# Recognizing the strands and exposed side chains of a LexA family protein

An exposed β-strand poses a double chemical problem. Its backbone needs hydrogen-bond partners in the proper register, while the surrounding side chains, some oily and some charged, need neighbours that compensate for the water they lose. The target here, a LexA family protein from Bacillota, posed this problem to a 63-residue minibinder.

Target sequence: MIDGKTDNKRCVLSGARPSVQTKRIEKINPAFINTGICGVIPCGTPTEQNELIEEYVPLPVALFGEGDFFILRASGESMIDAGIHDGDLVVIRRDIEPRVGDIVAALVDNHESTLKTLYRDPEGKCVILHPENSTMDDIRVKDCVIQGVAVNVIKSLKRH

Starting binder: QRVIYIDERLPKRRRPLGDGRTLIERKLRFQLSPRRYINVDVRKIIDPNGNYREIIDISEEIR

All structures were computed, and every statement about binding is a prediction drawn from a modelled interface, not a measurement.

At the start, the binder's first strand paired with target V151 to L157, its third and fourth strands covered the region around target P60, and its fifth ran past target R24 to F32. Each step was made on the best design so far, called the reference, and its replacements were carried forward only if it improved on that design.

## The third strand and its surroundings

Step 1 made R29->D in the binder's third strand, and computed binding went up. Neither side chain held a steady contact with the target, so local contacts did not explain the gain from this charge reversal. The binder shifted, with its G50 and Y52 forming backbone hydrogen bonds to target R17 and G15, while its L28 and V40 left target P58 and P60. This design became the reference.

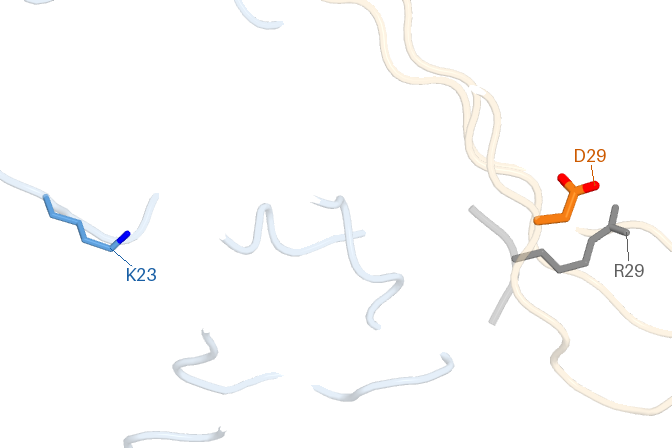
The site of R29->D with target K23, showing the old side chain in gray, the new one in orange and the target in blue. The close-ups each come from a single predicted structure, whose polar contacts are dashed; the text goes by what most predictions agree on, which may be fewer bonds.

Step 2 combined I6->L/R26->Y/I55->T, and predicted affinity rose. Binder L6 preserved the packing against target I154 and the backbone bonds to K155 and L157. Binder Y26 traded arginine's hydrogen bond to the target Y56 backbone for contact with P58, whose ring is a natural partner for an aromatic side chain. The smaller T55 gave up isoleucine's contacts with target R10 and V12. The pose moved again, and all three replacements were kept, though none could be credited alone.

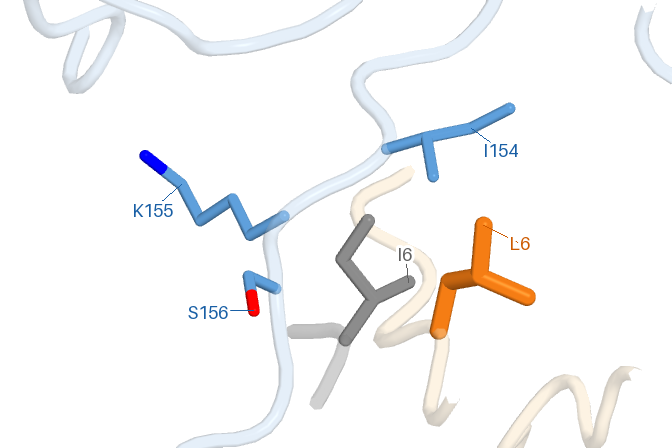
I6->L beside target I154, K155 and S156.

Step 3 introduced F30->I in the third strand, and predicted affinity fell sharply. The phenylalanine had rested against target P60, L63 and F64, whereas the variant could not be placed reliably. Isoleucine is also hydrophobic, which suggested that this patch needed the reach or flat face of a ring as well.

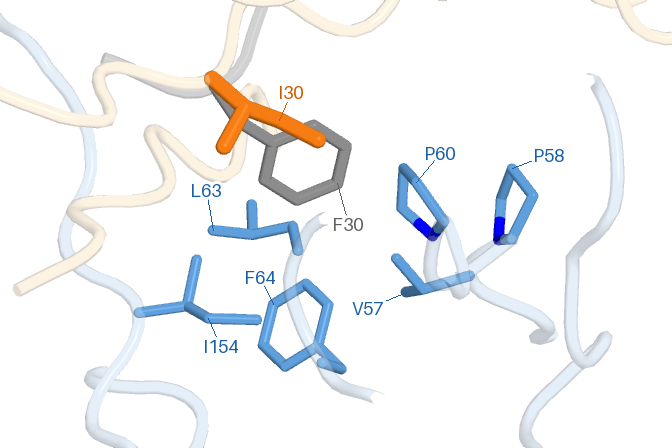
F30->I laid onto the reference pose, with target P60, L63, F64 and their neighbours.

With F30->H in step 4, the predicted effect was strongly negative, and no dependable binding arrangement emerged. Histidine offered the same patch a flat ring, but a smaller and more polar one. Taken together, the two variants implied that phenylalanine suited the site through its combination of size, shape and nonpolar surface.

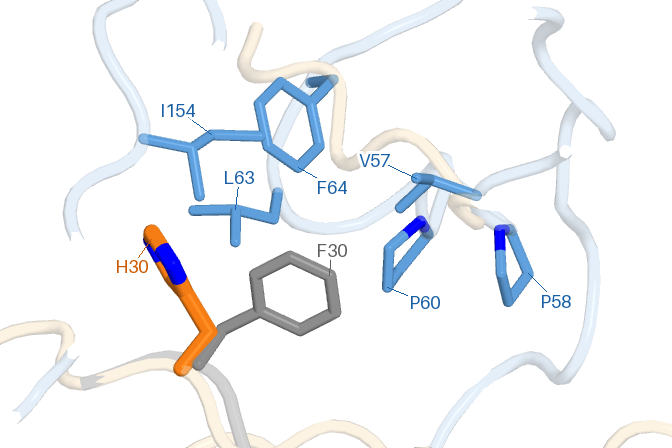
F30->H superimposed on the reference pose, among target residues including P60, L63 and F64.

## The fifth strand and the chain ends

Step 5 shortened a fifth-strand side chain through I58->V, and computed binding stayed about level. Valine retained the backbone bond to target I28 and the packing on I28 and P30, but no longer reached P60. New contacts elsewhere, including a salt bridge from binder D7 to target K158, may have offset the loss. The reference kept its isoleucine.

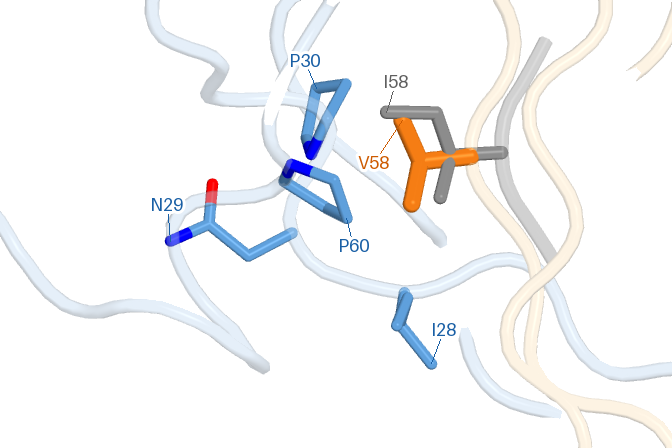
I58->V with target I28, N29, P30 and P60, the old binder laid onto the new pose.

Step 6 cut further with I58->A, and computed binding went down. Alanine kept the same partners as valine and likewise missed target P60. This time, however, binder Q31, I38 and V40 also lost their respective contacts with target L157, I28 and P60. A lone methyl group was perhaps too little to support the surrounding packing.

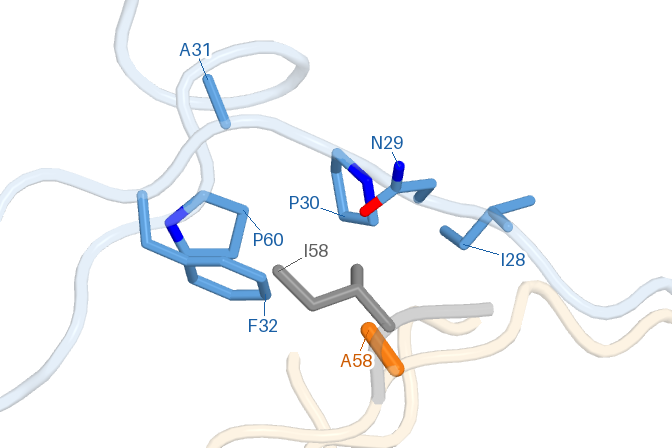
I58->A beside target I28 through F32 and P60.

In step 7, R2->Y/I4->V/R63->D left predicted affinity essentially unchanged. Binder Y2 gained packing and a hydrogen bond at target N152 but lost the backbone pairing with V151. The shorter V4 still touched target F64 while releasing L63 and N152. At the binder's far end, D63 formed a salt bridge with target R159, where arginine had lacked a steady partner. Gains and losses seemed to cancel, and the set was not retained.

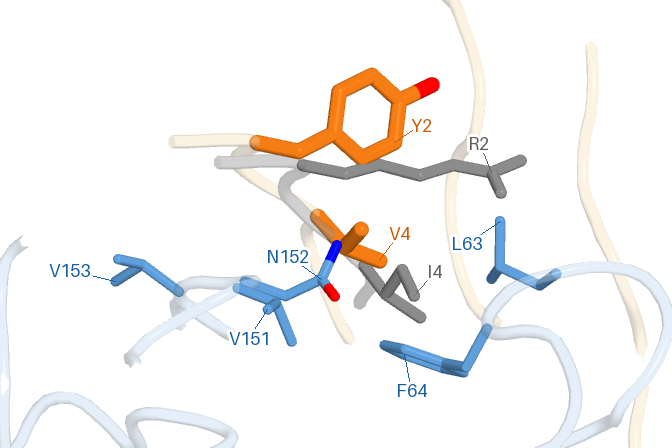
I4->V and R2->Y with target L63, F64, V151, N152 and V153.

Step 8, R2->Y/V3->M/I4->Y, was expected to reduce affinity greatly. In the reference, this stretch of the first strand paired with the target backbone, while V3 leaned on target K155 and I4 on target L63, F64 and N152. The variant had no trustworthy pose. Since Y2 had been tolerated in the previous step, crowding by the bulky Y4 was a plausible cause, although M3 could not be excluded.

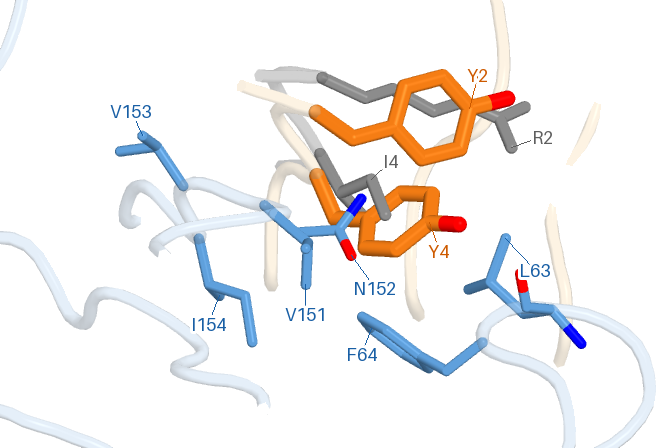
I4->Y and R2->Y laid onto the reference pose, with target L63, F64 and V151 through I154.

Step 9 paired L32->Q/E61->A, and the predicted effect was positive. Binder Q32 still lay against target L63, while A61 surrendered glutamate's salt bridge to target K23 and its contact with I25. The binder repositioned, bringing its Y52 against target S14 and G15, and its I58 now paired with target K9 instead of I28. Releasing the salt bridge may have let the fifth strand change partners, but neither replacement was tested alone. Both entered the reference.

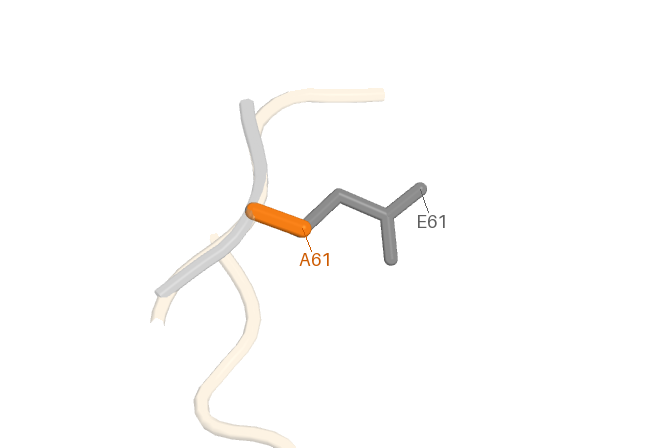
E61->A with the old binder laid onto the new pose and no target residue near enough to draw.

Step 10 made I58->Y, and predicted affinity rose. In the repositioned fifth strand, isoleucine had touched target A31 and F32. Tyrosine kept F32 and the backbone bond to K9, and exchanged A31 for packing against target K9 and R10, whose long aliphatic stems probably suited its broad ring. Elsewhere, binder K12 gained hydrogen bonds to the backbone of target E54 and Y56. Y58 was carried forward.

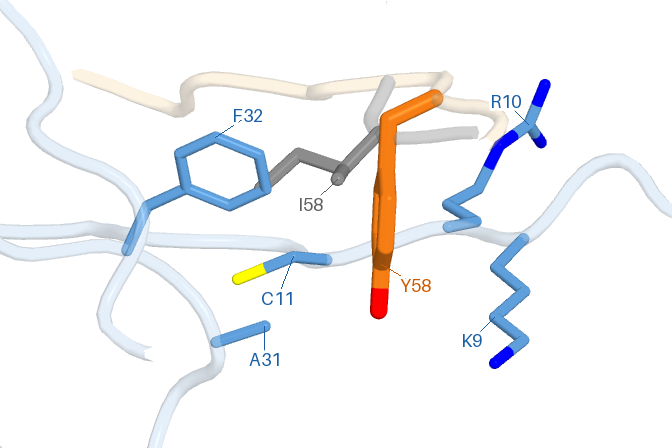
I58->Y among target K9, R10, C11, A31 and F32.

## The paired strands and the face between them

For I4->D/T55->Y in step 11, computed binding went down steeply, and the model gave no reliable complex. Binder I4 had been seated against target L63 and F64, and T55 against target R10. Burying a carboxylate beside leucine and phenylalanine is costly, making D4 the likelier cause, though the added bulk of Y55 may have contributed.

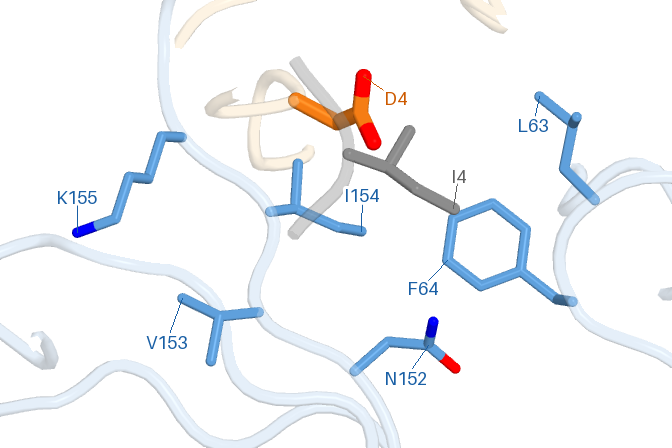
I4->D placed on the reference pose, with target L63, F64 and N152 through K155.

Step 12 brought Y5->K/R53->W/D57->E, with a strongly negative predicted effect. Previously, binder Y5 had lain on target K155 and L157, R53 had touched target V12, and D57 had formed a salt bridge with target R10. The variant's placement was uncertain. A lysine facing target K155 could have introduced repulsion, but this step did not separate the three replacements.

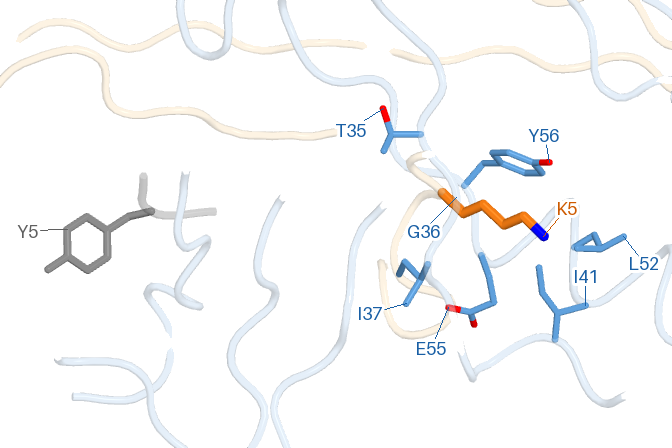
Y5->K laid onto the reference pose, with target residues including I37, I41, E55 and Y56.

Step 13 made L6->R alone, and predicted affinity fell a long way. Leucine had covered target I154 while its backbone bonded to K155 and L157, but with arginine no credible pose remained. Both isoleucine and leucine had served here, so the site apparently favored a compact nonpolar side chain over a long, charged one.

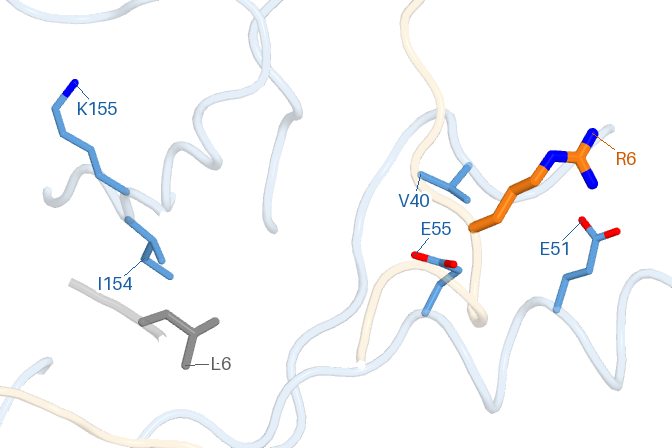
L6->R overlaid on the reference pose, with target V40, E51, E55, I154 and K155.

The fourth-strand pair I38->T/V42->D, in step 14, was expected to reduce affinity severely. Binder I38 had nestled against target P60 and L63, whereas V42 only grazed target P58. The variant could not be positioned with confidence. Both replacements added polarity, which may have spoiled the hydrophobic contact or unsettled the binder's own sheet.

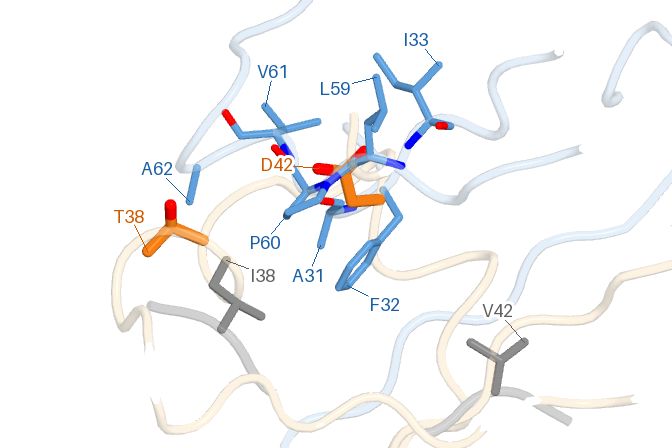
I38->T/V42->D laid onto the reference pose, with target A31 through I33 and L59 through A62.

Step 15 applied Y5->D/Y26->R/Y58->I, and computed binding went far down, leaving no well-defined pose. Three binder rings disappeared together: Y5 from target K155 and L157, Y26 from target P58, and Y58 from target K9, R10 and F32. Earlier references had accommodated R26 and I58, which cast suspicion on D5, but the cumulative loss of aromatic packing was also a reasonable explanation.

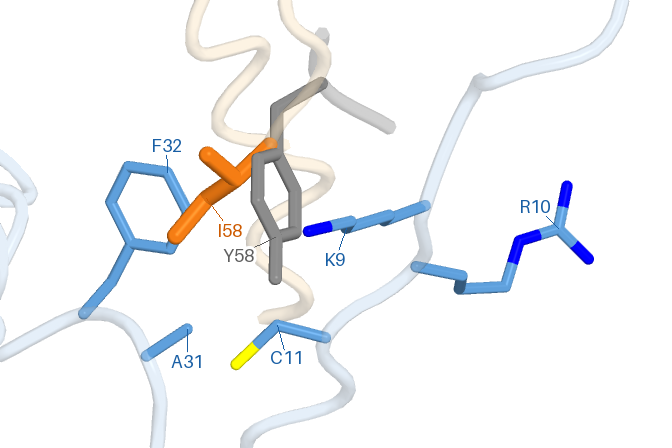
Y58->I set on the reference pose, with target K9, R10, C11, A31 and F32.

## Side chains along the fourth and fifth strands

Step 16 isolated D57->E, and predicted affinity fell sharply. Aspartate had formed a salt bridge with target R10, yet glutamate, with the same charge and one more methylene, found no lasting partner. The pose shifted, separating binder I4 from target L63 and binder K12 from target E54 and Y56. The ion pair apparently depended on side-chain length, and this replacement could have been enough to account for the loss in step 12.

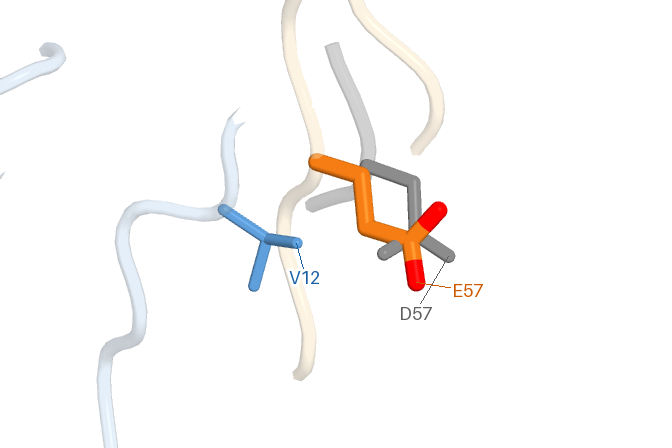
D57->E with target V12, the old binder laid onto the new pose.

In step 17, I38->L/R53->L had a large negative predicted effect. The original residues had contacted target P60 and L63, and target V12, respectively, and the variant yielded no convincing complex. Leucine would seem compatible with all these nonpolar partners, so the contacts offered little explanation. Isoleucine's branching or arginine's charge may have mattered.

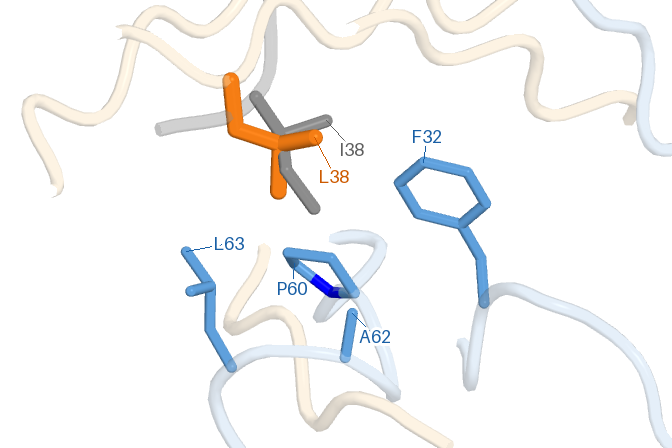
I38->L laid onto the reference pose, with target F32, P60, A62 and L63.

Step 18, I56->D, was expected to reduce affinity drastically. Binder I56 had both paired with the backbone of target C11 and packed against C11 and F32. No secure pose was found with aspartate, which is expensive to bury and poorly suited to strands, and so probably undermined both roles.

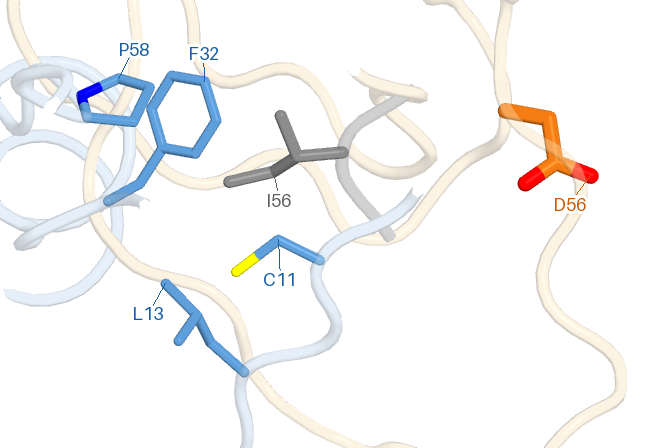
I56->D superimposed on the reference pose, with target C11, L13, F32 and P58.

Step 19 placed R43->Y in the fourth strand, and computed binding hardly moved. Neither residue engaged the target steadily, consistent with a position that contributed little to recognition. The replacement was not adopted.

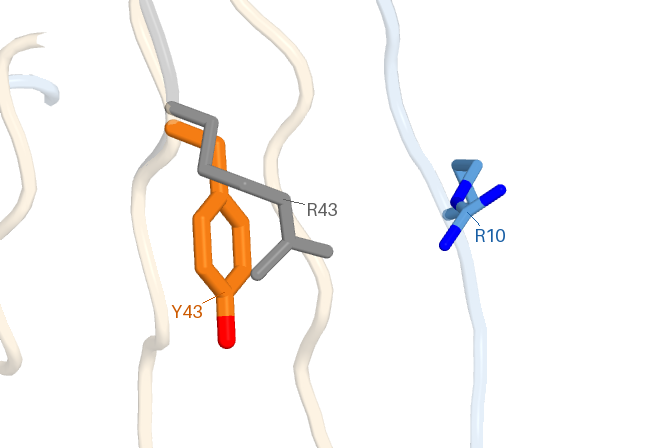
R43->Y with target R10.

## What the surface asked of a binder

The best design was the reference established in step 10, with predicted binding far above that of the starting binder. It carried I6->L/R26->Y/R29->D/L32->Q/I55->T/I58->Y/E61->A.

Final binder: QRVIYLDERLPKRRRPLGDGRTLIEYKLDFQQSPRRYINVDVRKIIDPNGNYRETIDYSEAIR

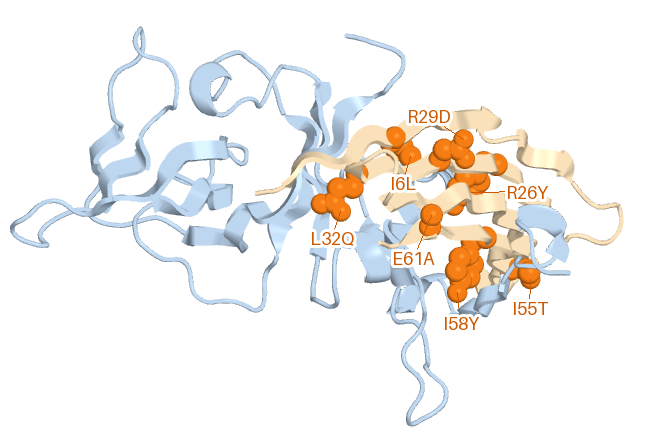
The whole final complex, with the target in pale blue, the binder in pale orange and side chains that differ from the start as orange spheres.

The predictions favored a binder that paired with two target segments, its first strand along V151 to L157 and its fifth along K9 to R17. Nonpolar side chains supported this pairing: a modest aliphatic residue at binder position 4 against target L63 and F64, leucine or isoleucine at 6 against target I154, and isoleucine at 56 against target C11 and F32. Binder F30 and I38 covered the patch around target P60.

The preferred design also set tyrosines at binder positions 5, 26 and 58 against proline or the stems of basic residues, although only Y58 was shown to help by itself. At binder position 57, the predictions favored the short acid aspartate opposite target R10.

The changes to avoid, on this computed evidence, were charge at binder positions 6 and 56, isoleucine or histidine at 30, and glutamate at 57. Combined replacements also cautioned, less directly, against charge or bulk at 4, charge at 5, and alterations at 38. Keeping a residue's chemical class was no guarantee of keeping predicted affinity, since this surface appeared to select for length and shape as well.